A minibinder against a mycobacterial DUF732 protein

This site asks a binder to cover exposed methionine, proline and aromatic side chains while also accommodating the acidic and basic groups around them. It is a mostly helical surface on a DUF732 domain-containing protein from Mycobacteriaceae, and the binder is an 84-residue minibinder. The structures here are computed models, so every effect on binding is a prediction rather than a measurement.

Target sequence: MDKIKMLMTILAGAGVALWTAGVATADDYMFLDEVRQKVGAPISAEHALKLGHVACDAIRDGVNSGLSFGSARAKADEAVGWAQQDMGLSMSMPDGMFLVEAAEHQLC

Starting binder: SEEERRRVAERIAELIRELSPLIRKIREGKASARERAEFLAKAEELLQLVREALANGWLDVQGDPEYDAFHRALIEAQRLVRAA

The predicted pose of the binder on its target:
């Protein structure tokens, strides 16, 4: 029993990690395309994706805790504002809100 | 409608005026519990109205240094209140 789990763990650790790291999904490309169209400030794909997941997590957490969608979305706008500042970005409030909107459409 | 656009724009301006002294008190560590609660409620209303205005094309503050400075101060105040 434990020998089979140990073997599968060894194989997964040795061979798979090199080829699965950093693979973007179709949803990621759609999100980044919408960000490129709507967000005025230049932003790397890496930073945009991190902020998009911050937004989705905040919306999900708000809705799951019983907030209206409007309140959950406001929490996501606030969270992205904090996160972009922590990342050293200079996103305006409109840019942050357009990014959260793109995340709603494509990632959440 | 033009009437709805005007009402939203006027309320946004009013909220910014009311939030500015609250933000100053929060940053100075002088805001009461009532003032912190008022700040959070008004900040949430502001975010919802700005989102509505941007979605309808009623608001253009991109590149406005005064609006950008307000946004940064708003973020700082939100962090201070929620950390307390």
């Amino acid at each position: 029993m434990d020998k089979i789990k140990m073997l599968m763990t060894i194989l997964a650790g040795a061979g798979v990690a090199l080829w699965t790291a950093g693979v973007a999904t179709a949803d990621d490309y759609m999100f980044l395309d919408e960000v490129r169209q709507k967000v005025g400030a230049p932003i790397s794909a890496e930073h945009a994706l991190k902020l998009g997941h911050v937004a989705c997590d905040a919306i999900r957490d708000g809705v799951n805790s019983g907030l209206s969608f409007g309140s959950a979305r406001a929490k996501a706008d606030e969270a992205v504002g904090w996160a972009q500042q922590d990342m050293g970005l200079s996103m305006s409030m409109p840019d942050g809100m357009f990014l959260v909107e793109a995340a709603e459409h494509q990632l959440c | 409608s033009e009437e709805e656009r005007r009402r939203v724009a006027e309320r946004i301006a009013e909220l910014i005026r009311e939030l500015s002294p609250l933000i100053r008190k929060i940053r100075e560590g002088k805001a009461s519990a009532r003032e912190r609660a008022e700040f959070l409620a008004k900040a949430e209303e502001l975010l919802q109205l700005v989102r509505e205005a941007l979605a309808n094309g009623w608001l253009d503050v991109q590149g406005d240094p005064e609006y950008d400075a307000f946004h940064r101060a708003l973020i700082e105040a939100q962090r201070l209140v929620r950390a307390a």

At the start, the binder's second helix sets L47, V50 and L54 against a patch formed largely by target M93, P94, M97 and F98. A loop carries binder Q62 to target S92 and D95, and the third helix runs past target M93 and W82. Each mutant is made from, and compared with, the best design so far, the incumbent.

The first mutant changes H to Y at position 71 and I to L at position 75, both in the third helix, and is predicted to boost binding greatly. Tyrosine gives up histidine's hydrogen bond to the backbone of target M93 but rests against both S92 and M93. Leucine keeps isoleucine's contacts with target G81 and W82, reaches Q85, and gains a backbone hydrogen bond to W82. A closer fit probably outweighs the lost bond, though neither substitution can be credited alone. This becomes the incumbent.

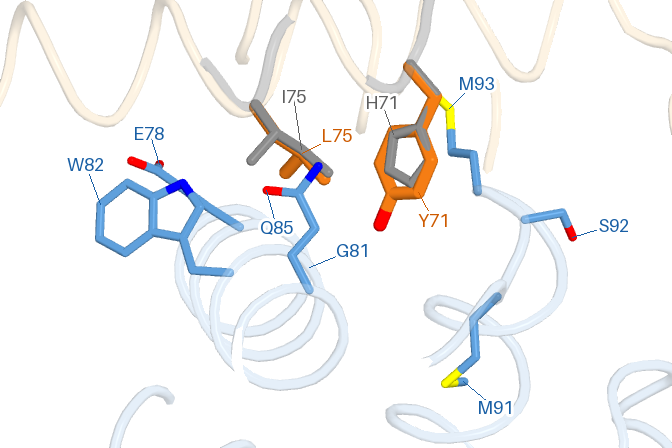
H to Y at position 71 and I to L at position 75 near target G81, W82, Q85, S92 and M93, with old side chains gray, new ones orange and target residues blue. Throughout, dashed lines are the polar contacts of just the one model drawn; the discussion ignores those that don't recur across predictions.

Changing R to E at position 51 and L to E at position 75 is expected to hurt badly. The arginine, though close to target R73, forms a salt bridge with D77 and a hydrogen bond to the M97 backbone. The mutant cannot be placed reliably, but plausibly one carboxylate repels target D77 while the other is costly to bury against W82.

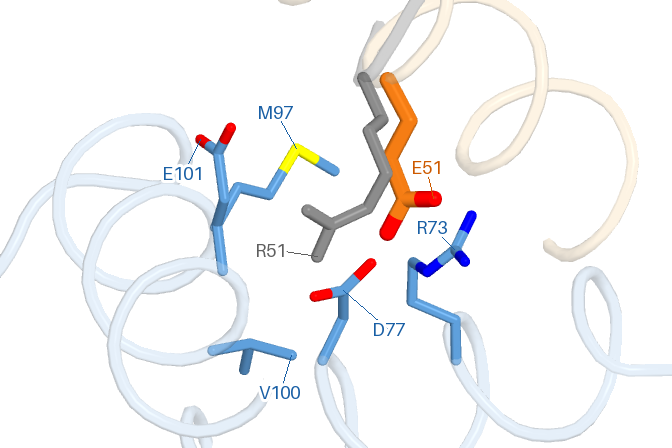
R to E at position 51, overlaid on the incumbent's pose near target R73, D77 and M97.

With D to E at position 68 and R to D at position 82, binding is predicted to diminish sharply. Binder D68 only grazes target S92, whereas binder R82 pairs with target E78 and lies against W82. No dependable complex emerges, although a short acid facing target E78 is a reasonable suspect.

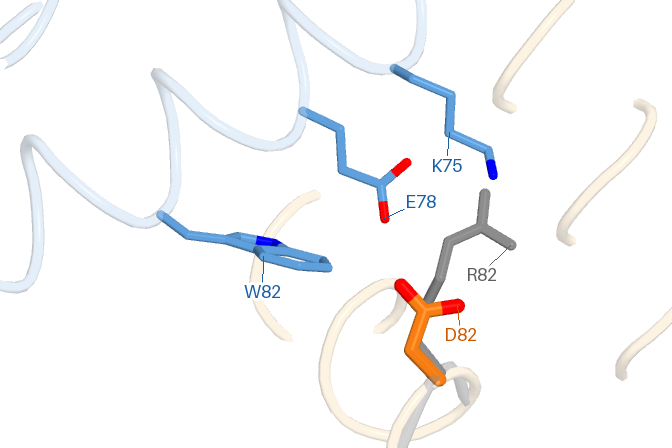
R to D at position 82, overlaid on the incumbent's pose near target K75, E78 and W82.

R to Y at position 51 with R to Q at position 82 is expected to hurt a great deal. Tyrosine hydrogen-bonds to target R73 and E101, and glutamine to E78, but the salt bridges to D77 and E78 are gone and packing against W82 and Q85 thins. Neutral hydrogen bonds seem a poor exchange for charge pairing here.

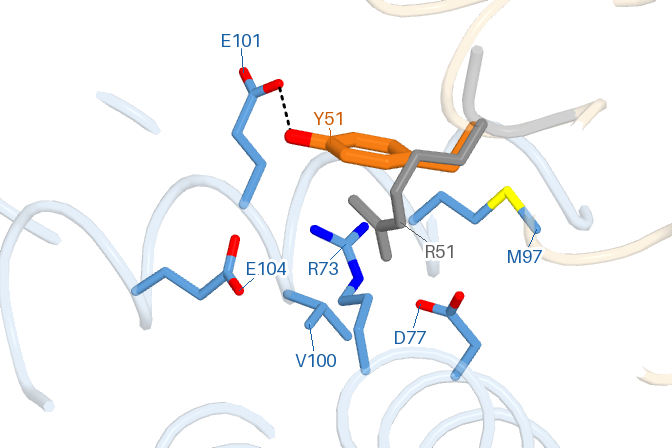
R to Y at position 51, beside target R73, D77, M97 and E101.

Next come Q to E at position 62 and Y to W at position 71, which are predicted to diminish binding strongly. Glutamate keeps the hydrogen bond to target S92 but, lacking glutamine's amide donor, meets D95 with a like charge instead of a bond. Tryptophan touches target M93 but no longer S92. Binder L54 also loses target M97, and binder L75 loses target Q85, suggesting a wider disturbance.

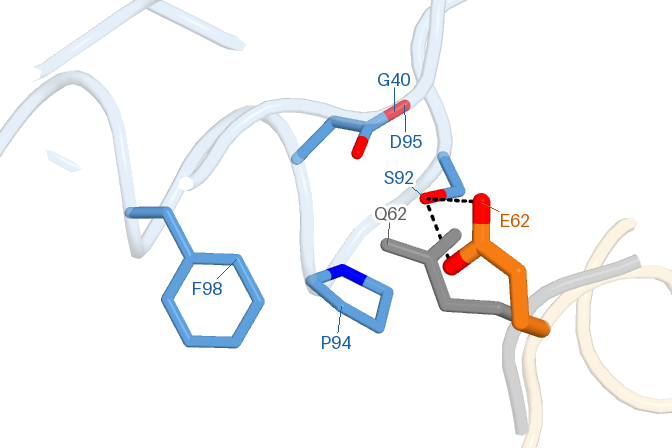
Q to E at position 62, beside target S92, P94 and D95.

L to I at position 54 plus Q to E at position 78 is expected to hurt severely. The leucine covers target P94, M97 and F98, and the glutamine lies against target E78 and W82. The mutant's placement is uncertain, so I can only infer that the branched isoleucine fits less well or that the new acid repels target E78.

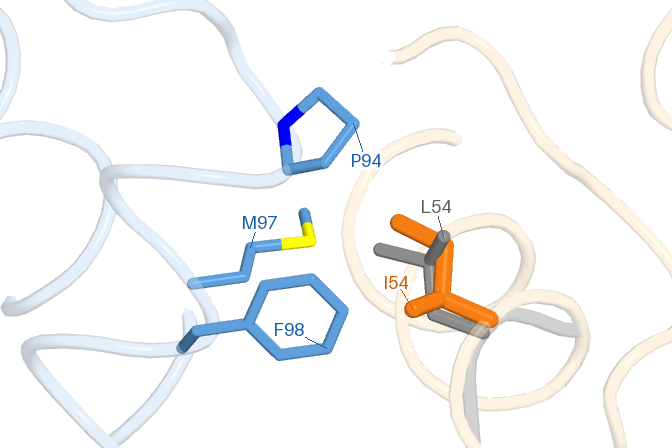
L to I at position 54, overlaid on the incumbent's pose near target P94, M97 and F98.

For L to W at position 74 and R to N at position 79, the prediction is greatly diminished binding. Tryptophan contacts target E78 and M93, where leucine hardly reached M93. Asparagine stays on target W82 but loses arginine's salt bridge to D86, and binder L75, Q78 and R82 all stop packing against that target tryptophan. The added bulk apparently cannot repay those losses.

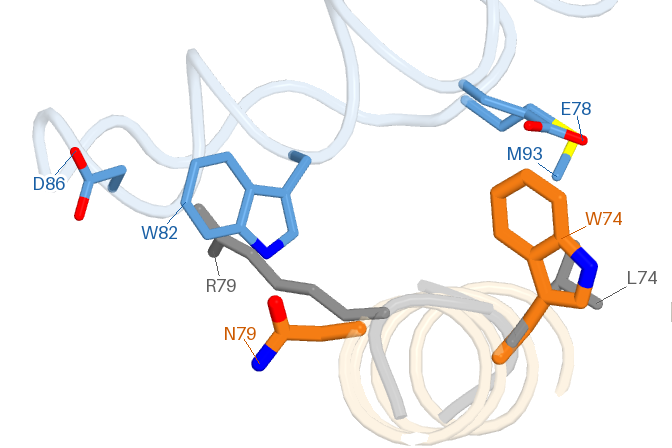
L to W at position 74 and R to N at position 79, among target E78, W82, D86 and M93.

Pairing R to Y at position 51 with Y to N at position 71 is expected to hurt heavily. There is no trustworthy complex to inspect, but the substitutions remove both the charge that pairs with target D77 and the ring that covers S92 and M93.

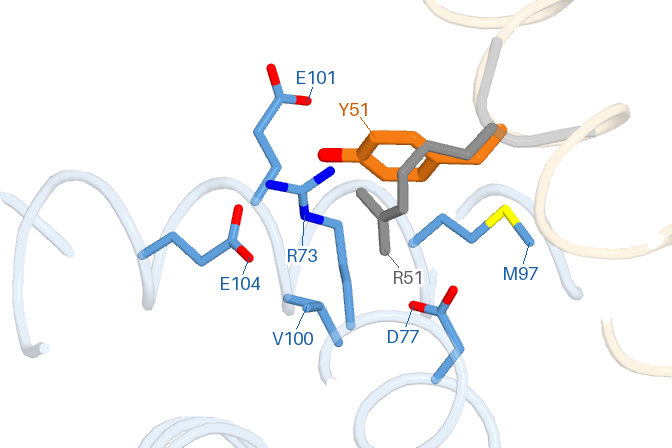
R to Y at position 51, overlaid on the incumbent's pose near target R73, D77 and E101.

Q to N at position 62 together with R to N at position 79 is predicted to diminish binding. The shorter loop amide still bonds to target S92 but misses D95. The salt bridge to target D86 disappears, and binder L75, Q78 and R82 each lose an interaction with target W82. Both mutants carrying N79 loosen this region, hinting that the arginine helps seat the third helix.

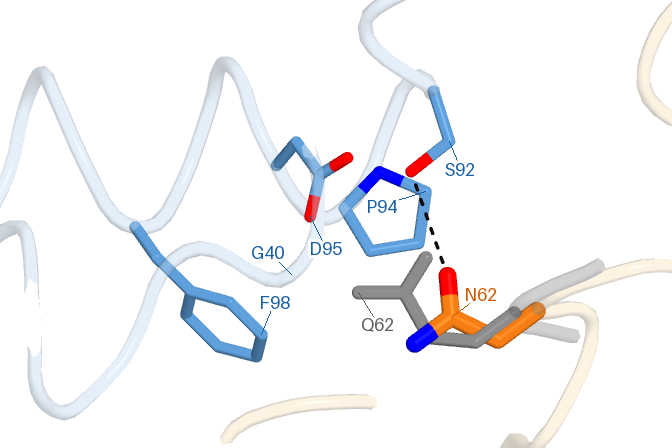
Q to N at position 62, beside target S92, P94 and D95.

Substituting Y to L at position 71 and L to Y at position 75 is expected to hurt greatly. The swap yields no convincing bound arrangement. Leucine at 75 sits against target G81 and W82, where a rigid ring may be too large, while leucine at 71 may cover target S92 and M93 less well than tyrosine.

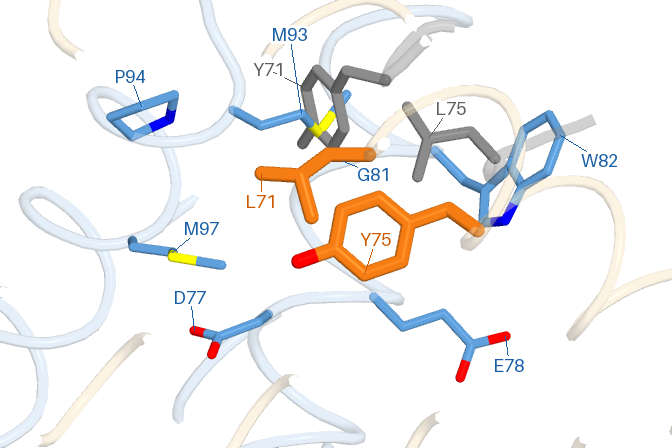
Y to L at position 71 and L to Y at position 75, near target G81, W82 and M93.

R to Q at position 51 and L to A at position 75 are predicted to diminish binding steeply. The mutant's contacts cannot be read with confidence, but glutamine has no charge to offer target D77, and alanine is probably too small to span G81, W82 and Q85 as leucine does.

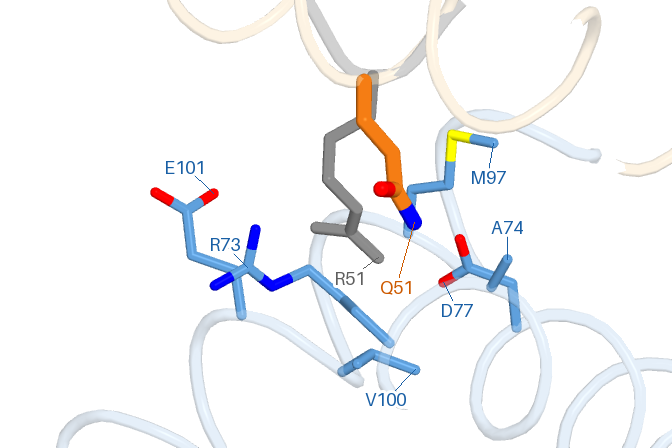
R to Q at position 51, overlaid on the incumbent's pose near target R73, D77 and M97.

In the second helix, L to K at position 47 with L to F at position 54 is expected to hurt badly. Together these leucines cover target A74, M93, P94, M97 and F98. Lysine would bring a charge onto that nonpolar surface and phenylalanine might crowd it, though no reliable structure supports either reading.

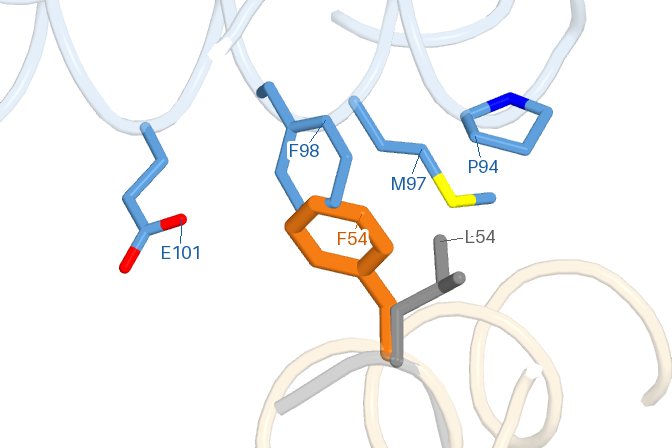
L to F at position 54, overlaid on the incumbent's pose near target P94, M97 and F98.

E to L at position 44, combined with L to W at position 75, is predicted to diminish binding by a wide margin. The model finds no settled placement. Leucine cannot make glutamate's hydrogen bond to target S71, and tryptophan may overfill the space beside G81 and W82.

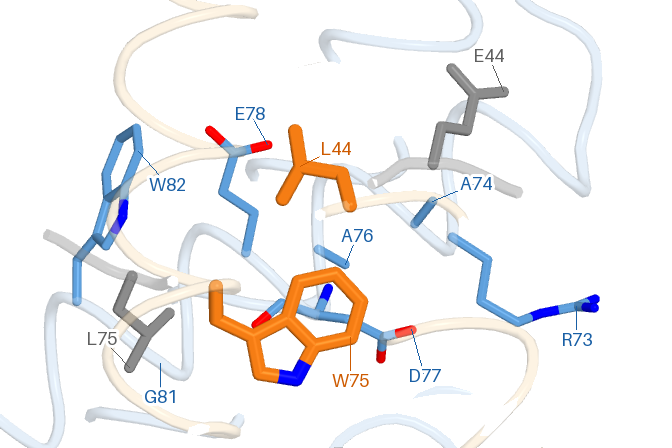
E to L at position 44 and L to W at position 75, overlaid on the incumbent's pose near target A74, G81 and W82.

L to Y at position 47 with Y to F at position 67 is expected to help. At 47, tyrosine keeps leucine's contacts with target A74 and M97 and trades M93 for D77 and E78. At 67, where the incumbent's tyrosine has no consistent partner, phenylalanine settles against target M93. The pair may cover the methionines while extending toward their polar rim, but the separate contributions are unknown. Both are carried forward in the new incumbent.

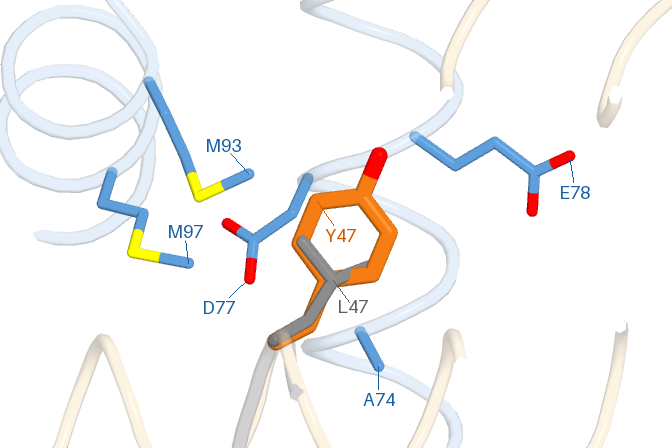
L to Y at position 47, among target A74, D77, E78, M93 and M97.

With E to D at position 44 and D to E at position 68, predicted binding is essentially unchanged. Aspartate preserves the hydrogen bond and packing with target S71, the longer acid at 68 lies more fully against target S92, and binder Q48 picks up target G70. The extra contacts bring no evident benefit, and the incumbent stays. Tolerance of E68 here also points suspicion toward D82 in their earlier pairing.

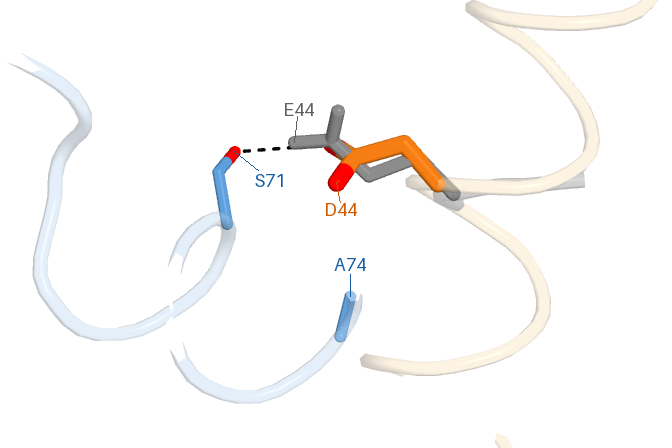
E to D at position 44, beside target S71 and A74.

E to Q at position 44 and V to L at position 50 are expected to hurt. Glutamine bonds to the backbone of target S71 and shifts its packing to A74, while leucine touches the same target methionines as valine. Binder Y47 gains target M93, but binder L75 loses its backbone hydrogen bond to target W82. These small shifts do not clearly explain the result.

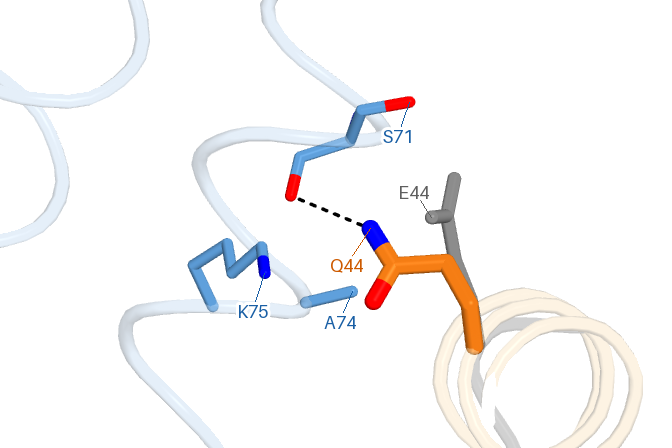
E to Q at position 44, beside target S71, A74 and K75.

The best design of the series therefore carries Y47, F67, Y71 and L75. Its modelled interface is confident, and it is predicted to bind far better than the start.

Final binder: SEEERRRVAERIAELIRELSPLIRKIREGKASARERAEFLAKAEELYQLVREALANGWLDVQGDPEFDAFYRALLEAQRLVRAA

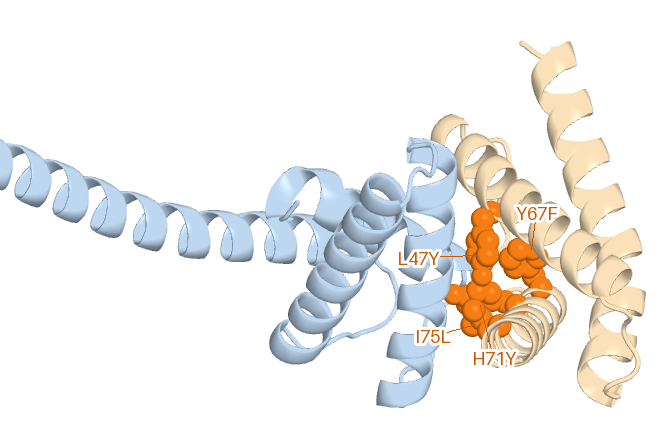
The final complex, with the target pale blue, the binder pale orange and side chains that differ from the start as orange spheres.

The predictions favor a fitted nonpolar center: binder Y47, V50, L54, V61, F67 and Y71 over the patch around target M93, P94 and M97, and a leucine at 75 against target G81 and W82. Around it they favor arginines at binder positions 51, 79 and 82, the first pairing with target D77 and E101 and the others with D86 and E78 respectively. Glutamine suits binder position 62, where it reaches both target S92 and D95, and position 78 beside target E78, while either acid at binder position 44 serves target S71. Because substitutions come in pairs, these preferences are inferences. On that evidence, the predictions argue against placing acids opposite the target's carboxylates, neutralizing the arginines, putting charge on the methionine patch, or altering the size and shape of binder L54, Y71 and L75.